A lone tyrosine sits among the leucines and valine of a hydrophobic patch, with charged side chains on either flank. This site belongs to the target, a STAS domain-containing protein from Streptomyces, and the binder is a 71-residue minibinder. Every structure and binding verdict here comes from computation, with no experimental measurement behind it.

Target sequence: MTTSTSPGQQLPLAISADDERVIVTFHGVLYSSMALALEEQLQDPRLSGSREWLFDMGAVERIDLVCAYALLRVAGAAAAPSVRVTHANRRVERTLHHAGLHAVATFDA

Starting binder sequence: PSKEKIEEYKRLKKKLKKLLKKYGKEDRKGMKNYYKNASREQRAEILEKFSEIFSTKDKINDLEVDFEEEQ

The tyrosine is Y69, and the target's patch also includes L36, L65, V66 and L72. Target residues E39, E40 and R73 form one flank, and R90, R91 and R94 the other. The binder's first helix ends near Y69, while its second runs across the site, presenting arginines to the glutamates, hydrophobic side chains to the patch and acidic ones to the arginine cluster. Each variant is made from and compared with the reference, the best design so far, and its edits carry forward only if it replaces that reference.

R43Y+F54W changes two positions on the binder's second helix. R43 forms a salt bridge with target E39 and lies against L36 and R73, while F54 rests on target V66 and Y69. The variant is predicted to bind worse. The new rings keep the same neighbours, but position 43 loses its salt bridge, and binder R40 switches from target E40 to E39. Disturbed charge pairing may be responsible, though the bulkier tryptophan could also contribute.

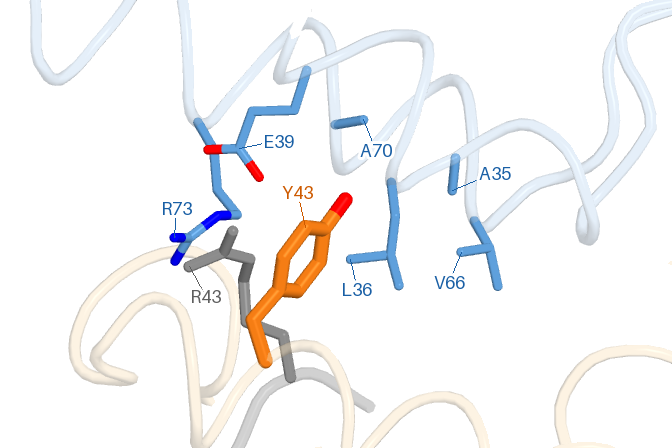
R43Y, with the old side chain in gray, the new one in orange, and target residues including L36, E39 and R73 in blue. Throughout, dashed lines are the polar contacts of just the one model drawn; the text counts only contacts that most of the models share.

F54L, made alone, takes away the binder ring that touches target V66 and Y69. The result is a predicted loss. Leucine reaches L65 and V66 but misses Y69, which binder M31 now contacts. The shorter side chain probably covers this part of the patch less fully.

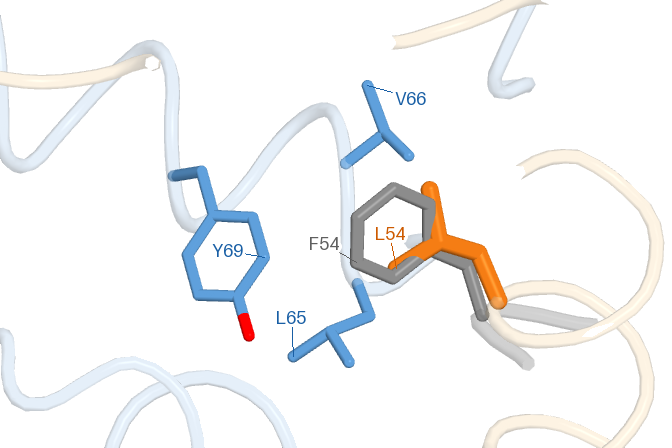
F54L beside target L65, V66 and Y69.

R43W+D58R replaces the arginine paired with target E39, along with binder D58, which lies against target D64 and L65 and hydrogen-bonds to the L65 backbone. This variant is predicted to bind far worse. Its placement on the target is too uncertain for contacts to be read, so they offer no explanation, and neither edit can be singled out.

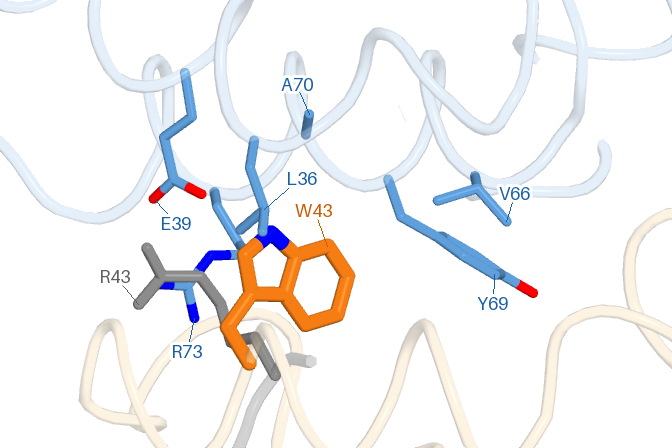
R43W with target residues including L36, E39, Y69 and R73.

In L47M+D58N, the binder leucine touching target L36 and V66 becomes methionine, and the aspartate beside target D64 becomes a neutral amide. A large predicted loss follows. M47 adds target A35 to its neighbours, while N58 keeps the backbone hydrogen bond and forms another to D64. However, N58 no longer packs against L65, and binder Y34 leaves target Y69. Looser packing may outweigh the relief of like charges, but the cause cannot be assigned to one edit.

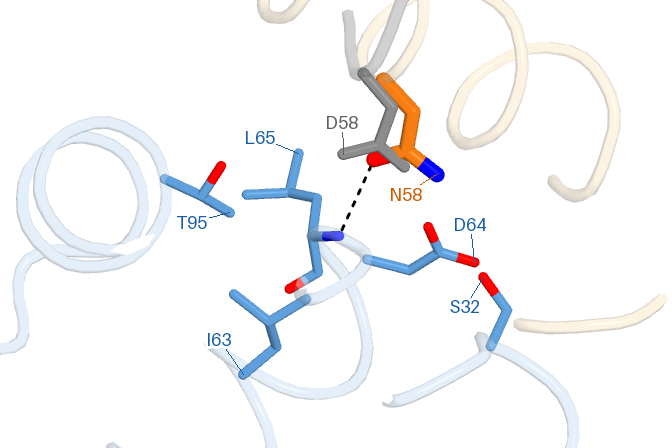
D58N among target S32, I63, D64, L65 and T95.

N61D puts a charge on a second-helix residue that hydrogen-bonds to target R94 and T95. The design is predicted to bind far worse. Although an acid looks suited to the nearby arginines, D61 holds no stable contact, and distant binder Y34 loses target E39 and Y69. Aspartate lacks the amide's hydrogen-bond donor and is costlier to remove from water, either of which could unsettle the binder's placement.

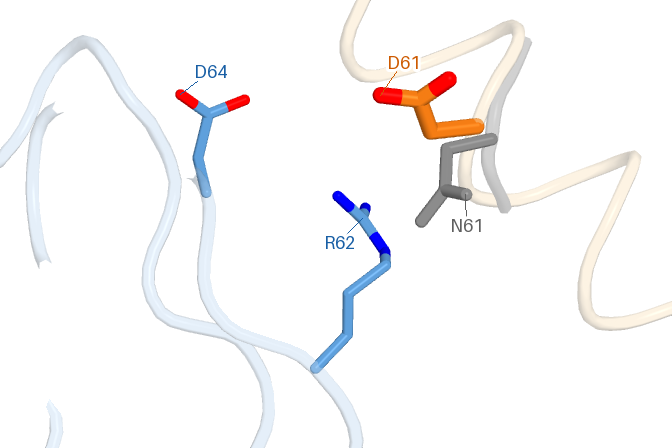
N61D, with the old binder overlaid on the new pose, near target R62 and D64.

V65W enlarges a valine near the end of the binder's second helix, where it touches target R91. This brings a predicted loss. Tryptophan contacts R90 as well as R91, but packing disappears elsewhere, including that of binder F54 on target Y69 and binder E64 on target R94. The large ring may nudge the whole helix out of position.

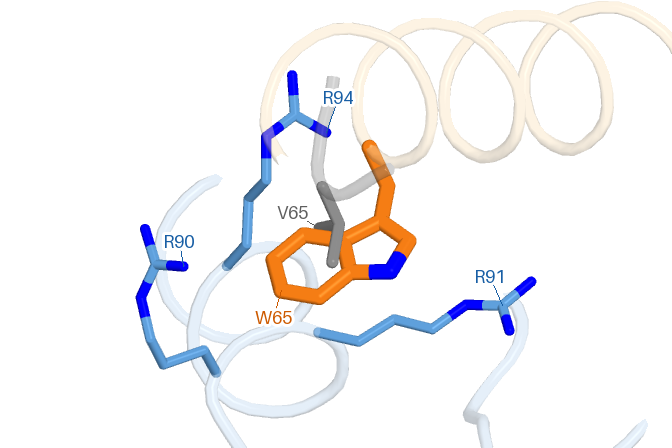
V65W next to target R90, R91 and R94.

D62Q neutralizes a binder aspartate that forms a salt bridge with target R91. The variant is predicted to bind worse. Glutamine hydrogen-bonds to R91 and touches target R62, and binder E69 picks up a salt bridge to R91, while some first-helix contacts lapse. These replacements apparently do not make up for a negative charge at position 62.

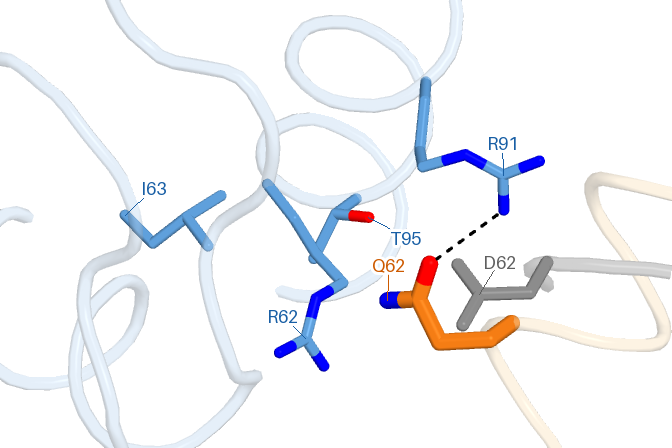
D62Q with target R62, I63, R91 and T95.

D58G removes the binder side chain that sits against target D64 and accepts a hydrogen bond from the L65 backbone. The predicted loss is large. Glycine only grazes D64, and the hydrogen bond and L65 packing are gone. Those interactions seem to be worth more than the cost of neighbouring acids, and glycine may also destabilize the helix.

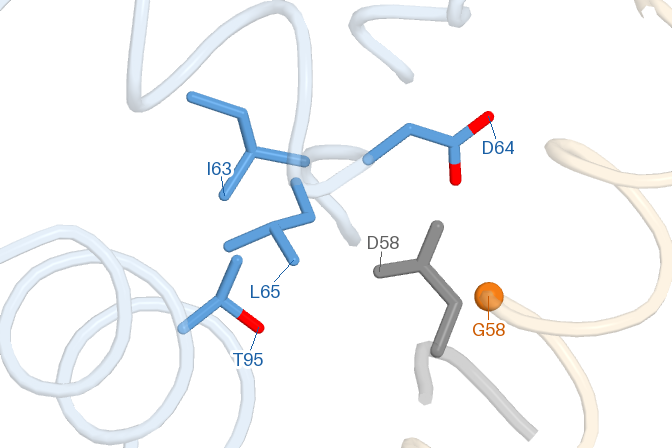
D58G near target I63, D64, L65 and T95.

N61Q lengthens the binder amide that hydrogen-bonds to target R94 and T95. It is predicted to bind worse than the reference. Glutamine keeps the bond to T95 and lies against R94 without hydrogen-bonding to it, and binder E64 stops packing there. The extra methylene probably carries the amide past its best position.

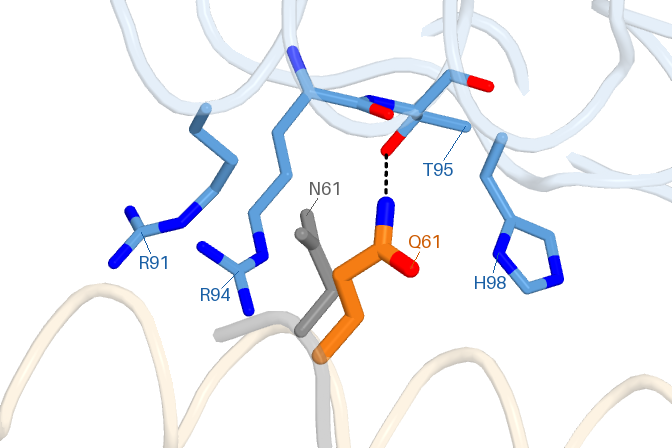
N61Q among target R91, R94, T95 and H98.

R40Y alters the start of the binder's second helix, where arginine touches target L36 and pairs with E40. The outcome is a predicted loss. Tyrosine preserves the L36 contact but cannot form the salt bridge. With no other contacts changing, the missing charge pair is the likely cause.

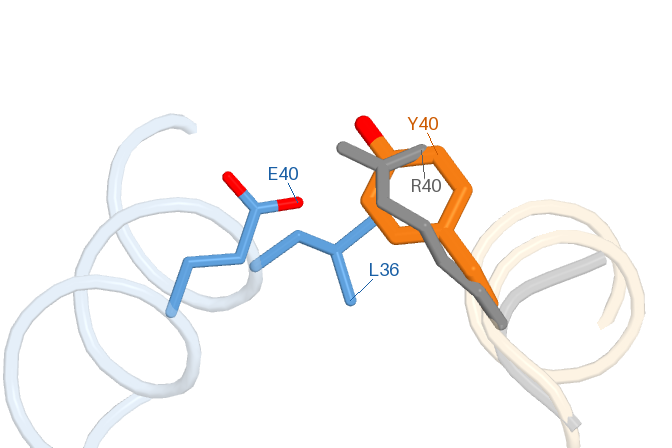
R40Y beside target L36 and E40.

K57A trims a binder lysine that leans on target L65. The trimmed design is predicted to bind worse. Alanine makes no lasting contact, and the first helix rearranges its contacts around target Y69. Lysine's long hydrocarbon stem likely helps cover the patch, a job that even a charged residue can do.

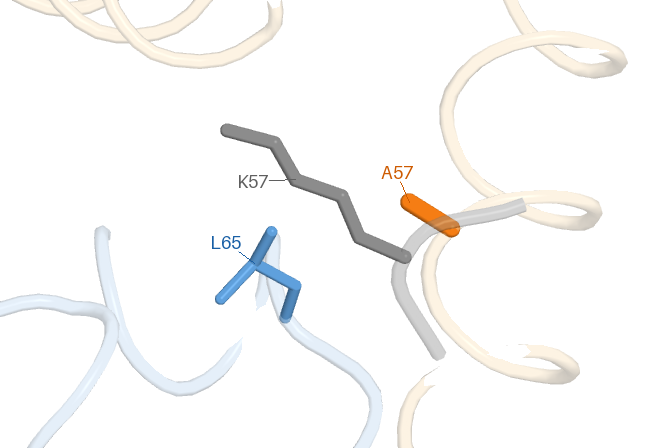
K57A and target L65.

N61F exchanges the binder amide bonded to target R94 and T95 for an aromatic ring. This variant is predicted to bind better and becomes the reference. Phenylalanine gives up those hydrogen bonds and settles against target L65, R94 and H98, while binder Y35 takes over from Y34 in bonding to target E39. A leucine, an arginine stem and a histidine ring plausibly make a surface that rewards nonpolar packing more than the earlier polar contacts.

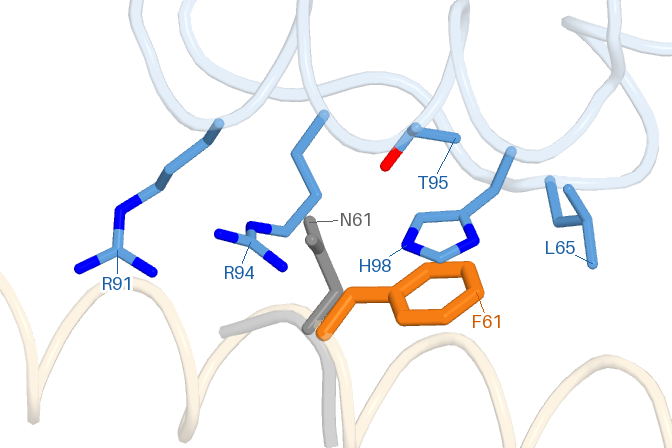
N61F with target L65, R91, R94, T95 and H98.

K36L+D66G, made with F61 in place, edits both binder helices. K36 only brushes target R73, whereas D66 forms a salt bridge with target R91. Together they give a large predicted loss. Binder L36 gains contact with target L72 and R73, but G66 scarcely reaches R91, and binder E64 loses its salt bridge to target R94. Lost charge pairs and a more flexible helix could outweigh the new packing, although neither edit is tested alone.

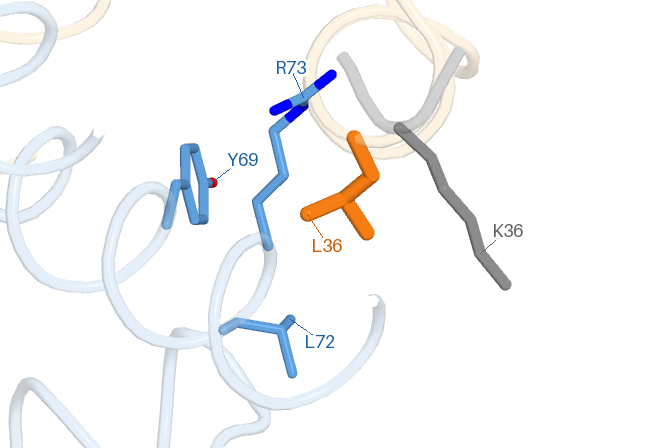
K36L near target Y69, L72 and R73.

F61R places a positive charge where the binder's ring meets target L65, R94 and H98. It is predicted to bind far worse. Arginine touches L65 and hydrogen-bonds to H98 but leaves R94, and binder K57 and D58 no longer pack against L65. A cation is probably a poor substitute for a hydrophobic ring so close to the target's arginines.

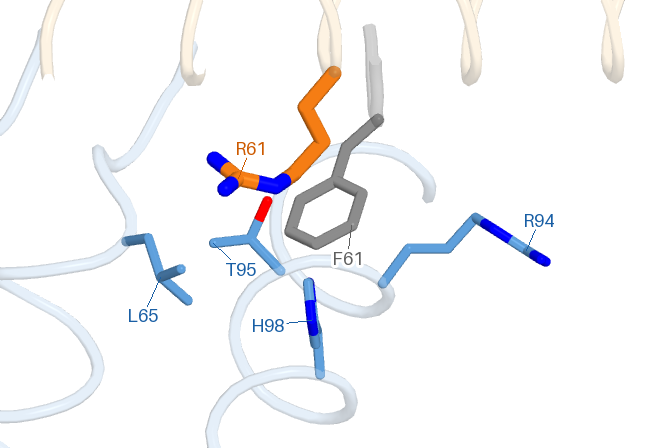
F61R among target L65, R94, T95 and H98.

E48S shortens a glutamate on the binder's second helix that has no regular contact with the target. Predicted binding is about the same, and the reference stays. Serine also stays clear of the target, as expected for a position outside the interface. A salt bridge from binder E68 to target R90 returns without evident benefit.

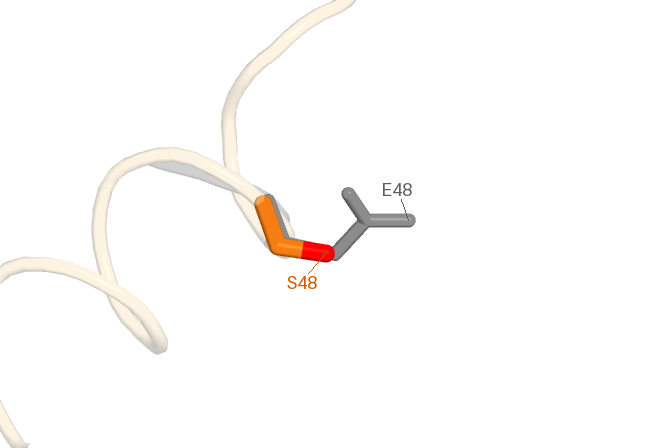
E48S, with no target residue near enough to be drawn.

F54L+D62Q combines two earlier edits on the F61 background. Binder F54 rests on target V66 and Y69, and binder D62 now forms salt bridges with target R62 and R91. The pair is predicted to bind far worse. Leucine retains only V66, and glutamine hydrogen-bonds to R91 without pairing charges. Each edit alone gives a predicted loss on the starting design, so both probably contribute here.

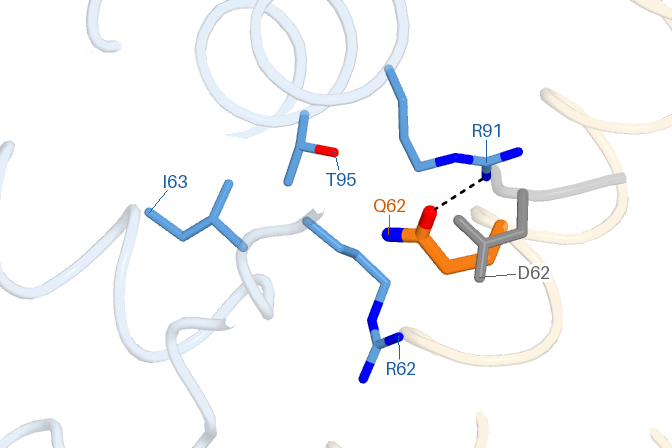
D62Q beside target R62, I63, R91 and T95.

F54M+D58N changes the binder ring on target V66 and Y69, together with the aspartate bonded to the target's L65 backbone. The prediction is essentially unchanged, so the edits are not kept. Methionine spans L65, V66 and Y69, while asparagine retains the backbone bond and L65 packing and adds a hydrogen bond to target T95. Each may preserve its predecessor's role, or one may offset the other. D58N is therefore tolerable in this setting, despite the large predicted loss for L47M+D58N.

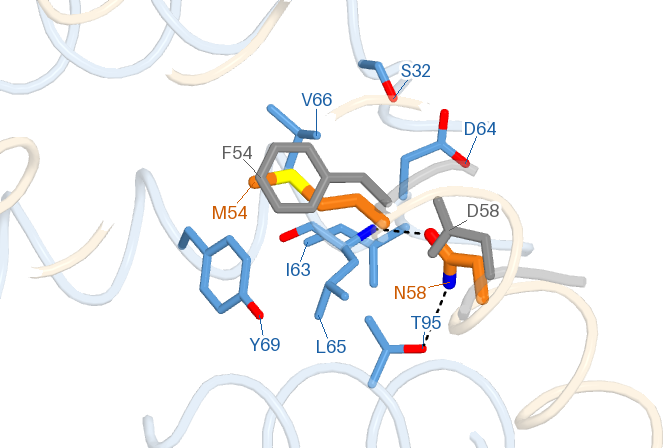
F54M+D58N with target residues including D64, L65, V66, Y69 and T95.

D62E+V65P lengthens the binder acid paired with target R62 and R91, and replaces the valine lying against target R91 and R94. The result is a large predicted loss. Both new residues make only glancing contact with the arginine cluster, and binder D66 loses its salt bridge to R91. Proline may distort the end of the helix, though the longer acid could also fit poorly.

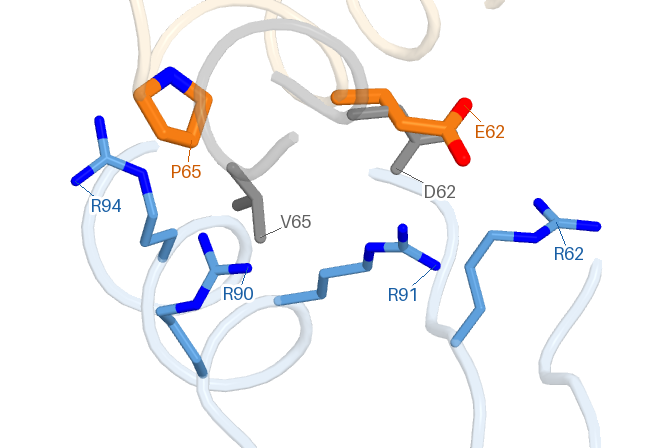
D62E+V65P near target R62, R90, R91 and R94.

N33F+Y35K edits the binder's first helix. N33 has no stable target contact, while Y35 touches target Y69, hydrogen-bonds to E39 and bonds through its own backbone to R73. This is a predicted gain, and the variant becomes the reference. F33 remains clear of the target, K35 lies against target L72, and binder Y34 takes over the bonds to E39 and R73 while also packing against R73. Better seating of Y34 may explain the gain, but neither edit can be credited separately.

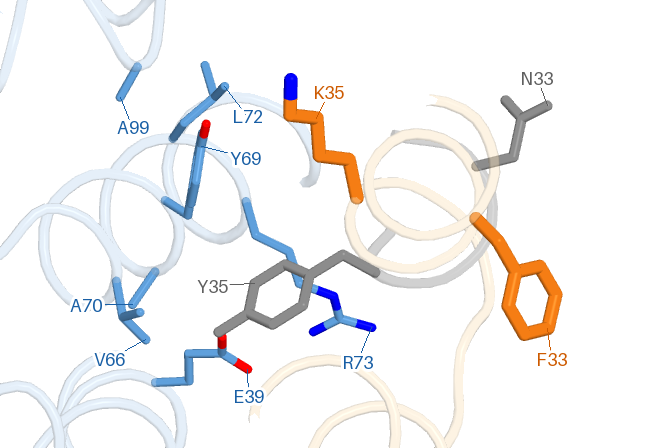
N33F+Y35K with target residues including E39, Y69, L72 and R73.

The best design overall is N33F+Y35K+N61F. It is predicted to bind far better than the starting design, and its interface is modelled with confidence.

Final binder sequence: PSKEKIEEYKRLKKKLKKLLKKYGKEDRKGMKFYKKNASREQRAEILEKFSEIFSTKDKIFDLEVDFEEEQ

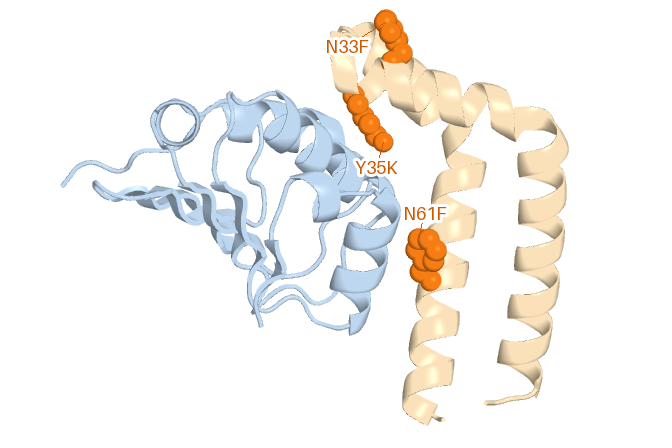
The whole final complex, with the target in pale blue, the binder in pale orange and the side chains changed by N33F+Y35K+N61F as orange spheres.

Against this target, the predictions favor a long helix with a largely hydrophobic middle and oppositely charged ends. In the middle, binder L47 covers target L36 and V66, position 54 suits phenylalanine or possibly methionine reaching V66 and Y69, and K57 lends its long stem to target L65. Position 58 favors a short polar side chain that accepts a hydrogen bond from the L65 backbone. At position 61, phenylalanine against target R94 and H98 is preferred to the amides and charged residues tried.

On the flanks, the predictions favor binder R40 and R43 opposite target E40 and E39, and binder D62, E64, D66 and E68 opposite the arginine cluster, with a compact valine at 65. Among these charges, single edits directly support only R40 and D62. The first helix fares best with F33 and K35 together, leaving Y34 on target E39 and R73. The changes to avoid are trading salt bridges for neutral contacts, shortening the side chains that cover the patch, adding bulk at 65, and putting glycine or, probably, proline on the binding face of the second helix.